Mutating a nanobody against a YitH acetyltransferase domain

The target is the YitH acetyltransferase (GNAT) domain-containing protein from Actinomycetes: MYYPDAVTLHEGAVPDDFLPGVDTASPGCSVKDSFATLDLTSYGFGVLFHAQWIHRPAGLPVAAAPGLRTERVATAARLRDWQDAWHGGAGAPDVFRPALLDDPSVLVLAVLDGDDLAGGAVLNRGSGPVGVSNLYATDPGGTAAIWSSAITAAADHFPGLPLVGYERGDGLTPALAGGFTVLGPLRVWLHSSSSRRRLRVG

The starting binder is a nanobody, numbered sequentially along its chain: QVQLVESGGGLVQAGDSLRLSCAASGRTDEIDAMGWFRQAPGKERERVASIFSVDGRIDYADSVKGRFTISRDNAKRTLYLQMNTLKPEDTAVYYCAAFLDPLKSYWGQGTQVTVSS

Predicted starting complex, target first:
């Protein structure tokens, strides 16, 4: 699942080559600039945020998260509940579609305190490491425990693989405490949806 | 999470001015961009204006450039849209939006602006 509308995979990516395949008219159109090397301002984008890539080797000790357990989100109804918690309230946009649950490389992870959602993450096995994204805690003070739960679940479902993700601002501290280290910068660009380019219809 | 409440909409005549306000509450210090969007009946929602926190960049839709001004009062946690020289084509529900990342956005309930000729 590609939640950004484009992701650069190498430092030499050229906007003219990939932007024609991107729907810049849709709300929330974004580009993940994986090496922080692009300038998309002339294409109608602004920098939404800067972040850091983070990496965690396999096999490091994991802090306990007592009282929390994890489960795979397996139904559309449960995915809607998960998405509402991720968003922080009812009425979340339909970002995580049910078809995601059929992708064997993706694990939508719920972290539970009793019967209540305490947080979650998306784990995605790529060609090497396991990606951790969209990690959230319903209580902001609980983020470190959600990281411990996600790391444990990743080791259980994808044994022997390192983890990658990105974080920024106050989100970095609990990830680093969990054994991640910083690899390098990225930035995310968001399209303004104002059409600065020529109209393609006749 | 962020809550957004728009106000200031109404019925005005072509050529009039109107100022929309968007009060933000909750975790507003994490907002990376804000914008005004509008949706006319039977049309898709379109971006009107946006402001980015990282570099202060402001962008406008071509249809409103020179007539509309977006601004932000950080002390009051309020986003504004000053709309001058209003046209019947500006008739729409206007929405305030806040972006914390490309997937995580928060939207107000909208405020109706109706411009009669």
């Amino acid at each position: 699942m590609y939640y950004p509308d484009a992701v650069t995979l190498h430092e030499g990516a050229v906007p003219d080559d990939f932007l024609p395949g991107v729907d810049t008219a849709s709300p929330g159109c974004s580009v993940k600039d994986s090496f922080a090397t692009l300038d998309l301002t002339s294409y109608g984008f602004g920098v939404l945020f800067h972040a850091q890539w983070i990496h965690r080797p396999a096999g490091l000790p994991v802090a306990a998260a007592p009282g929390l357990r994890t489960e795979r989100v397996a139904t559309a109804a449960r995915l809607r509940d998960w998405q509402d918690a991720w968003h922080g309230g009812a009425g979340a946009p339909d970002v995580f579609r049910p078809a995601l649950l059929d992708d064997p490389s993706v694990l939508v992870l719920a972290v539970l305190d009793g019967d209540d959602l305490a947080g979650g993450a998306v784990l995605n096995r790529g060609s090497g490491p396991v990606g951790v994204s969209n990690l959230y805690a319903t209580d902001p003070g609980g983020t470190a425990a959600i990281w411990s739960s996600a790391i444990t679940a990743a080791a259980d479902h994808f044994p022997g693989l390192p983890l990658v993700g990105y974080e920024r601002g106050d989100g970095l501290t609990p990830a680093l405490a969990g054994g991640f280290t910083v690899l390098g910068p990225l930035r995310v660009w968001l399209h303004s949806s104002s059409s600065r380019r020529r109209l393609r219809v006749g | 999470q962020v809550q957004l409440v728009e106000s200031g909409g109404g019925l005005v005549q072509a050529g009039d001015s109107l100022r929309l306000s968007c009060a933000a509450s909750g975790r507003t210090d994490e907002i990376d961009a804000m914008g005004w969007f509008r949706q006319a009946p039977g049309k898709e929602r379109e971006r009107v204006a946006s402001i980015f926190s990282v570099d202060g960049r402001i962008d406008y839709a071509d249809s409103v450039k020179g007539r509309f001004t977006i601004s932000r009062d950080n002390a009051k946690r309020t986003l504004y849209l000053q709309m001058n020289t209003l046209k019947p084509e500006d008739t729409a529900v206007y929405y305030c939006a806040a972006f914390l990342d490309p997937l995580k956005s928060y939207w107000g309930q909208g405020t109706q602006v109706t411009v009669s000729s």

All structures and outcomes here are computed predictions, and none has been measured in an experiment.

1. Q: In the binder's CDR3, F99 rests against target L190. Is the F99R mutant predicted to bind more strongly than the starting design? A: No, more weakly. The model cannot place it on the target with confidence, so there are no new contacts to inspect. Trading an aromatic ring for a flexible, charged chain may be costly in this setting. The starting sequence remains the working design.

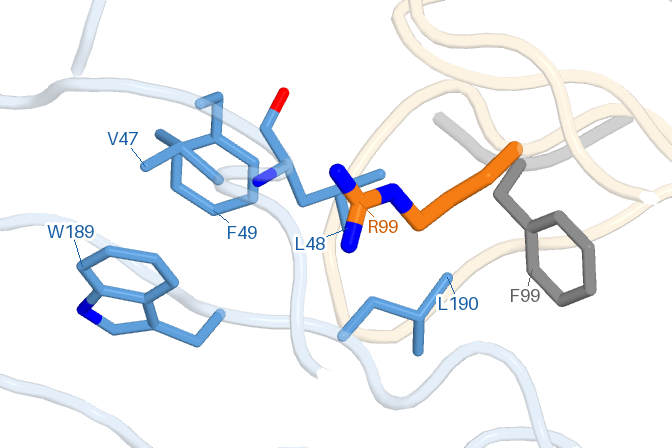
F99R laid onto the earlier design's pose near target L48, F49 and L190, with the old side chain gray, the new one orange and target residues blue. Only one of the repeated predictions is pictured each time, with dashes for its possible hydrogen bonds; the text goes by what most predictions agree on, which may be fewer bonds.

2. Q: Binder D59, in CDR2, lies against target S192. What is the predicted net effect of D59N on binding? A: A net loss, and the mutation is dropped. Again no reliable binding arrangement emerges. Asparagine keeps the size of aspartate but removes its charge, so the carboxylate may matter, though the contact with S192 does not explain why.

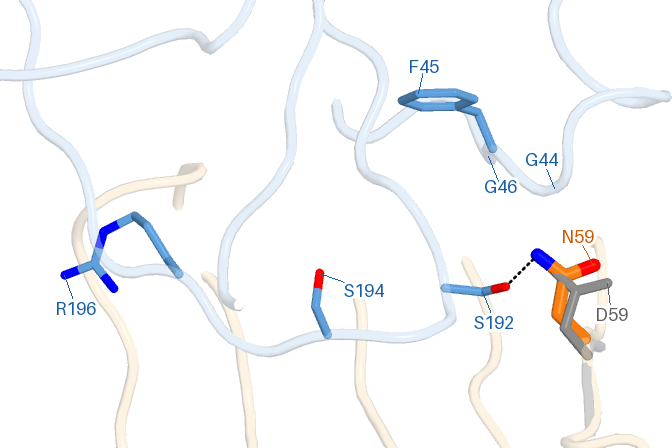
D59N with target F45, S192, S194 and R196.

3. Q: Binder L103, in CDR3, touches target Y3 and V95. Does L103M help, hurt or leave predicted binding unchanged? A: It is about neutral, so leucine stays. Methionine keeps V95 but leaves Y3, and binder R57 loses its hydrogen bond to the backbone of target T41. Another hydrophobic chain of similar size apparently serves about as well here.

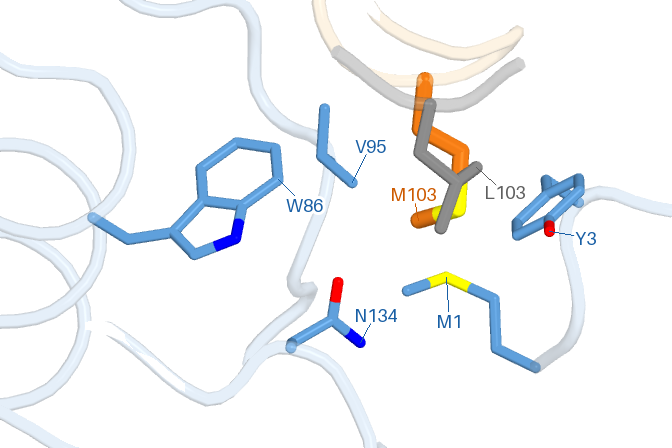
L103M with target Y3, W86 and V95.

4. Q: In CDR3, binder P102 sits against target S30, L48 and V188, while the backbone of binder S105 hydrogen-bonds to target H87. Would P102E with S105E hurt the modelled grip? A: No, it improves it, and this mutant becomes the working design. E102 forms a salt bridge with target K32, hydrogen-bonds to Y166 and lies against F49 and V188. E105 keeps the backbone bond. Binder R57 and L100 lose their hydrogen bonds to target T41 and R168, respectively. A carboxylate reaching polar partners that proline cannot use is a plausible reason for the gain, but neither mutation is tested alone.

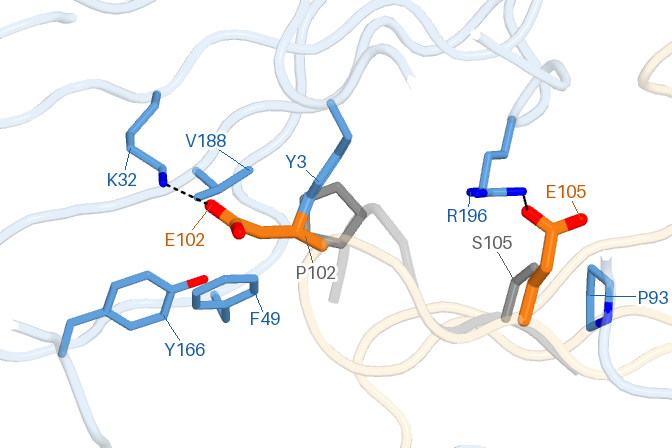
P102E and S105E with target K32, F49, Y166 and V188.

5. Q: In CDR2, binder F52 covers target G46, L48 and L190, and binder V54 meets target V47 and H50. After F52T and V54L, does predicted binding go down? A: Yes, and both are discarded. T52 only grazes L48 and L190, while L54 keeps V47 but loses H50. New hydrogen bonds from binder R57 to target S192 and from binder D59 to the target S193 backbone do not compensate. Threonine is probably too small to replace the ring on this nonpolar patch, although V54L may share the blame.

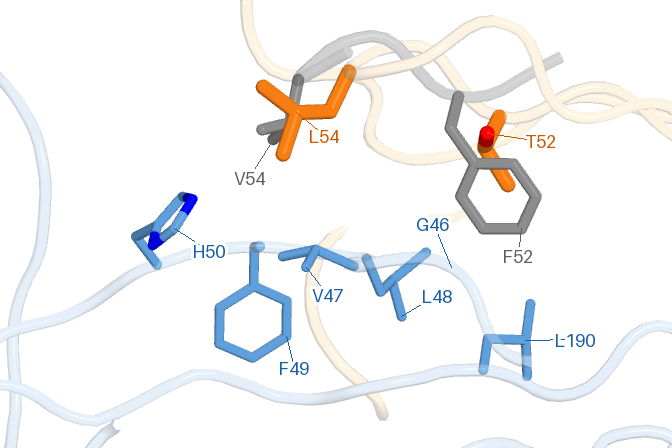
F52T and V54L with target G46, V47, L48, H50 and L190.

6. Q: Binder A33, in CDR1, just brushes target L48. Binder Y106, in CDR3, leans on target H87 and hydrogen-bonds to its backbone. True or false: with A33L and Y106M, the binder is predicted to bind less well. A: True, so neither is kept. L33 reaches target L199, and M106 touches H87 without the hydrogen bond. Binder D55, R57 and K104 gain contacts, but binder E102 loses target V188. Extra bulk at 33 or loss of the ring at 106 could be responsible.

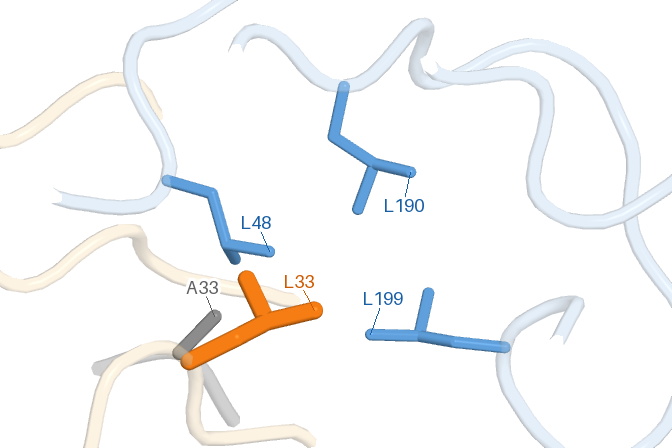
A33L with target L48, L190 and L199.

7. Q: Binder S50, in CDR2, makes only faint contact with target S192. Is the S50G mutant a stronger predicted binder than the working design? A: No, it is about equivalent, and serine stays. G50 has no lasting contact with the target, while binder D59 gains a hydrogen bond to S192. The serine side chain seems to contribute little.

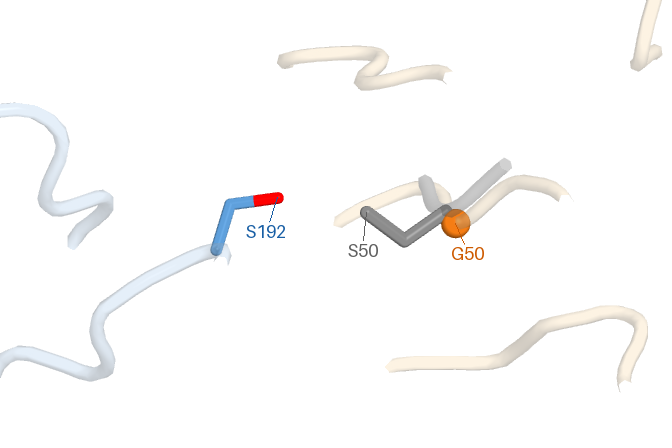
S50G with target S192.

8. Q: In the working design, which carries E102 and E105, binder F99 in CDR3 lies against target R196. What net effect on binding is predicted for F99R now? A: A net gain, making this the new working design. R99 rests on target L48 and L190, probably using the nonpolar stem of its side chain. Binder R57 regains its bond to the target T41 backbone and settles against F45. The same mutation lost ground in mutant 1, so its value depends on context. The added glutamates may balance its charge or seat CDR3 differently.

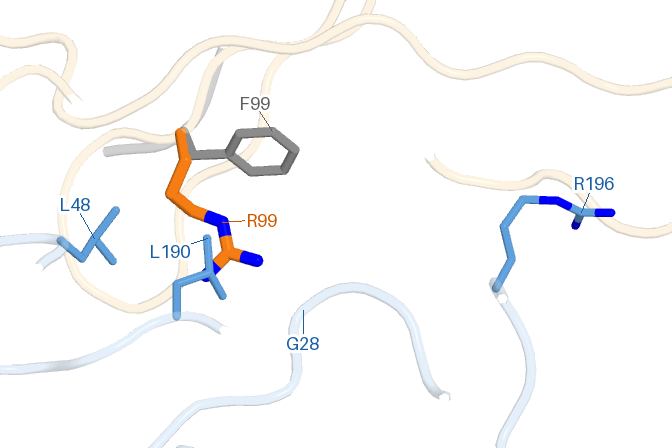
F99R with target G28, L48, L190 and R196.

9. Q: Binder R57, in CDR2, hydrogen-bonds to the backbones of target T41 and F45 and lies against F45. Is R57K expected to help, hurt or be neutral? A: Roughly neutral, and arginine is retained. Lysine keeps the F45 packing without the hydrogen bonds. This suggests that a long, positively charged chain is enough and the bonds add little.

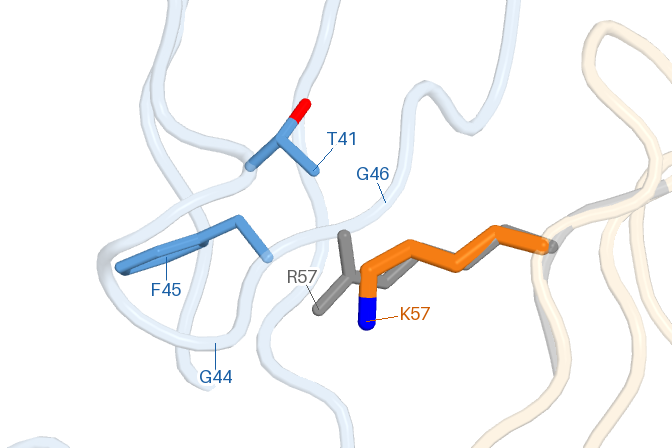
R57K with target T41, G44, F45 and G46.

10. Q: Binder D101, in CDR3, forms a salt bridge with target R168. Would D101Y weaken predicted binding? A: Yes, by a large margin, and it is rejected. The model finds no dependable way to dock this mutant. Tyrosine removes the negative charge and puts a bulky ring where a short side chain sat, and either change could disrupt the fit.

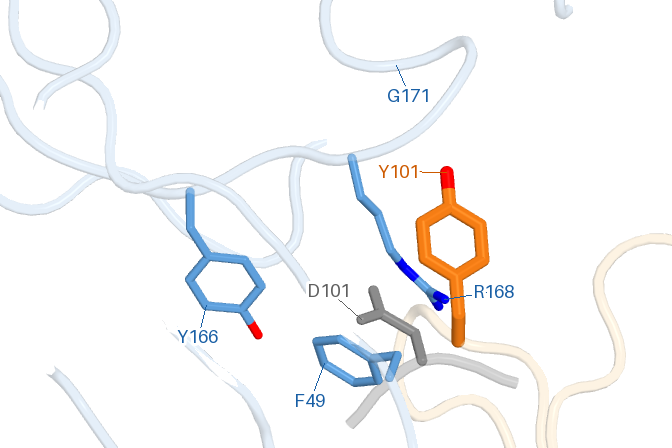
D101Y laid onto the earlier design's pose near target F49, Y166 and R168.

11. Q: Binder D32, in CDR1, touches target L48 and F49 and also forms a salt bridge with R168. Does computed binding fall after D32G? A: No, it rises, and the mutation joins the working design. G32 merely skims target V47 and L48. However, the backbone of binder E30 now hydrogen-bonds to R168, and binder D55 meets target G46 and bonds to the V47 backbone. Binder R47 loses its packing against target S192. Removing the side chain may let neighbouring loops settle more favorably, outweighing the lost salt bridge.

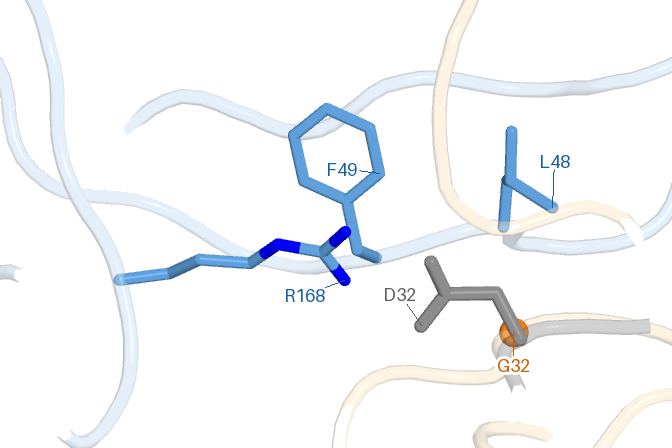
D32G with target L48, F49 and R168.

12. Q: Binder V54, in CDR2, contacts target V47, and binder L103, in CDR3, contacts target W86 and V95. True or false: V54E with L103R lowers predicted binding. A: True, and the pair is set aside. E54 keeps V47 and adds a hydrogen bond to target H50, and R103 still meets W86 and V95, but binder D55 loses its packing against target G46 and V47. Putting charges against nonpolar surfaces probably costs more than the new bond repays, though the two effects cannot be separated.

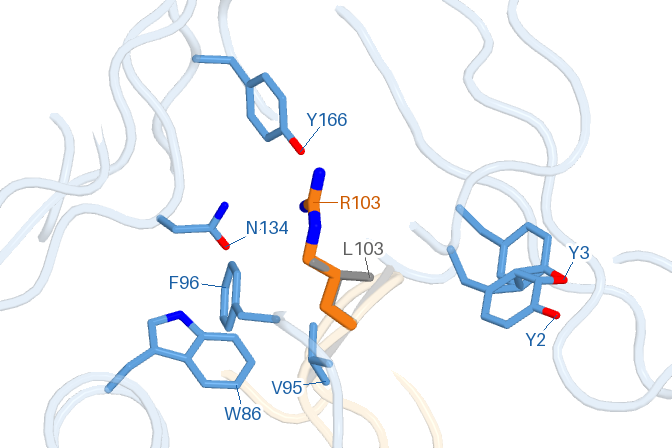
L103R with target Y2, W86, V95 and F96.

13. Q: Binder Y106, in CDR3, rests on target H87 and hydrogen-bonds to its backbone. Is the Y106F mutant predicted to bind more strongly than the working design? A: No, about equally, so tyrosine stays. F106 loses the bond but keeps H87 and adds target G89, while binder K104 also reaches H87. The hydroxyl appears dispensable when the ring remains, so the lost bond alone is unlikely to explain mutant 6.

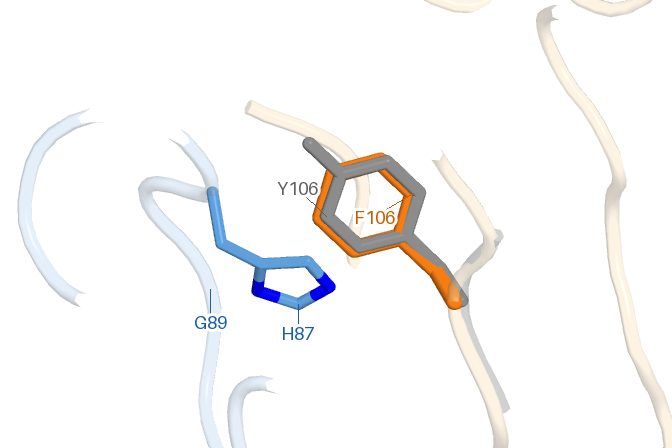
Y106F with target H87 and G89.

14. Q: Binder D59, in CDR2, touches and hydrogen-bonds to target S192, while binder R99, in CDR3, lies on target L48 and L190. What is the modelled net effect of D59L with R99G? A: A net loss in binding, and the working design stands. L59 touches S192 without bonding, and G99 hardly reaches L48. Binder E30 loses its bond to target R168, and contacts shift around binder R47, D55 and R57. Glycine probably leaves the two target leucines poorly covered, but mutant 2 suggests that losing D59 could hurt too.

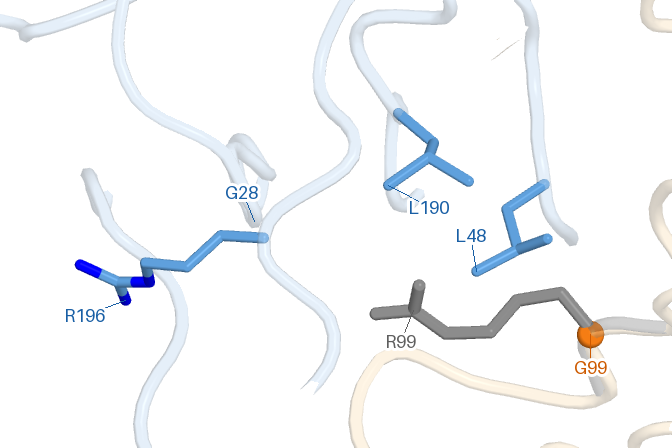
R99G with target G28, L48, L190 and R196.

15. Q: Binder L103, in CDR3, sits against target W86 and V95. For predicted binding, is L103I helpful, harmful or neutral? A: About neutral, and it is not adopted. Isoleucine keeps those partners and adds target Y2 and F96, with no clear benefit. Together with the methionine result, this suggests that the site accepts several shapes of medium-sized hydrophobic side chain.

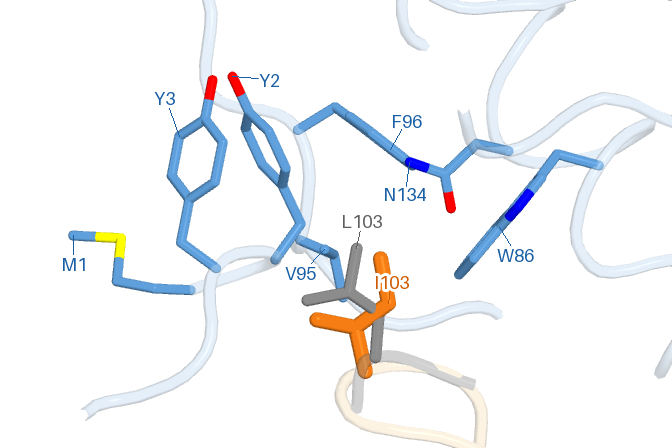
L103I with target Y2, W86, V95 and F96.

16. Q: Binder G32, in CDR1, lightly brushes target V47 and L48. Would G32S hurt the predicted hold on the target? A: Yes, so glycine stays. Serine lies against L48 and hydrogen-bonds to its backbone and to target R168. Meanwhile binder F52 shifts from V47 to L48, binder Y106 gains target G89, and binder E102 loses its salt bridge with target K32. Aspartate and serine both make more direct contact than glycine yet fare worse, suggesting that a side chain here disturbs the fit elsewhere.

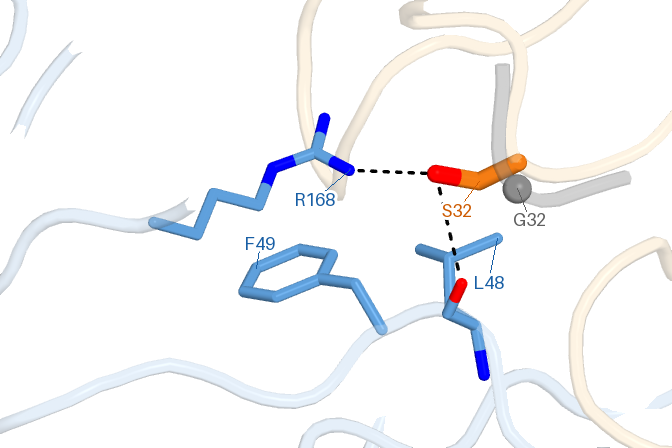
G32S with target L48, F49 and R168.

17. Q: Binder D55, in CDR2, touches target G46 and V47 and hydrogen-bonds to the V47 backbone. Binder Y106, in CDR3, rests on and bonds to target H87. Does predicted binding drop after D55N and Y106Q? A: Yes, and neither is carried forward. N55 keeps its packing but loses the bond, while Q106 hydrogen-bonds to H87 without lying against it. Binder R57 gains contact with G46. The loss could come from the missing carboxylate, the missing ring or both.

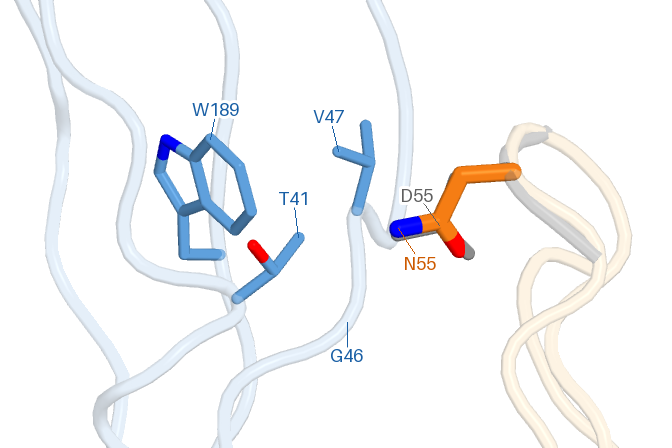
D55N with target T41, G46, V47 and W189.

18. Q: In CDR3, the backbone of binder L100 hydrogen-bonds to target R168, and binder Y106 lies on target H87 and bonds to its backbone. True or false: L100N with Y106L is predicted to bind less well than the working design. A: True, so both are dropped. N100 preserves the backbone bond, but L106 scarcely contacts H87. Binder E30 loses its bond to R168, and binder D101 loses contact with target F49. The result fits a preference for a ring at 106, although L100N may also unsettle the loop.

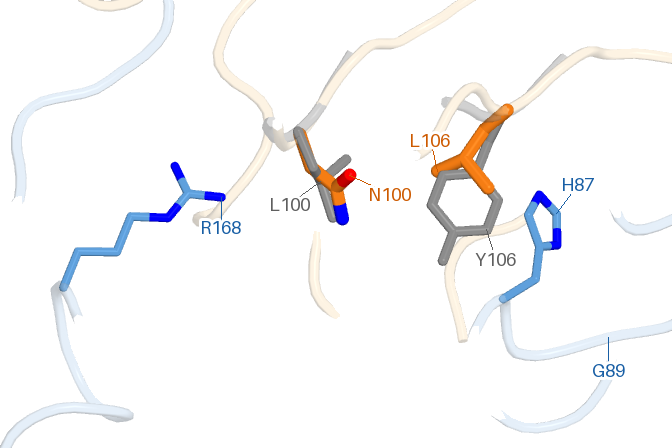
L100N and Y106L with target H87, G89 and R168.

The best design overall is mutant 11, which combines D32G, F99R, P102E and S105E. It is predicted to bind far better than the start, with a confidently modelled interface. Its sequence is: QVQLVESGGGLVQAGDSLRLSCAASGRTDEIGAMGWFRQAPGKERERVASIFSVDGRIDYADSVKGRFTISRDNAKRTLYLQMNTLKPEDTAVYYCAARLDELKEYWGQGTQVTVSS

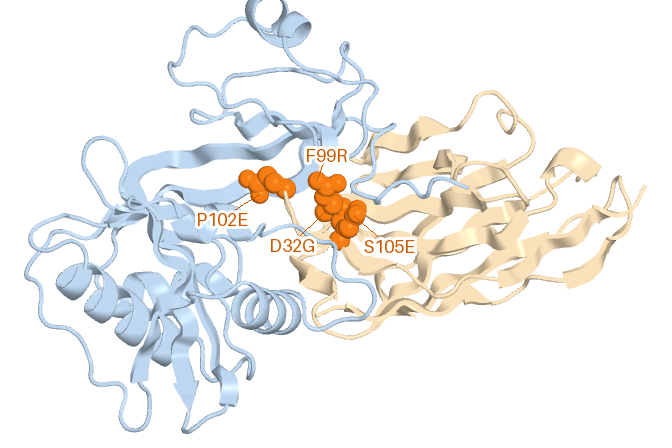
The whole final complex, with the target pale blue, the binder pale orange and side chains that differ from the start as orange spheres.

The predictions favor a binder whose CDR3 carries much of the interface. They favor aspartate at 101, near target F49 and R168, and glutamate at 102, reaching target K32 and Y166, though E102 is tested only together with E105. With those glutamates present, arginine at 99 suits target L48 and L190. Position 103 takes a medium-sized hydrophobic residue against target W86 and V95. Position 106 appears to prefer an aromatic ring against target H87, although every nonaromatic replacement comes with a second mutation.

In CDR1, the predictions favor glycine at 32. In CDR2, they support aspartate at 59 beside target S192 and arginine or lysine at 57 against target F45. More tentatively, they support keeping F52, V54 and D55 along target G46 and V47. They argue against aspartate or serine at 32, asparagine at 59 and especially tyrosine at 101, and caution against shrinking 52 or 99 or placing charges at 54 and 103 together. On this target, an added hydrogen bond is worth pursuing only if the surrounding contacts survive it.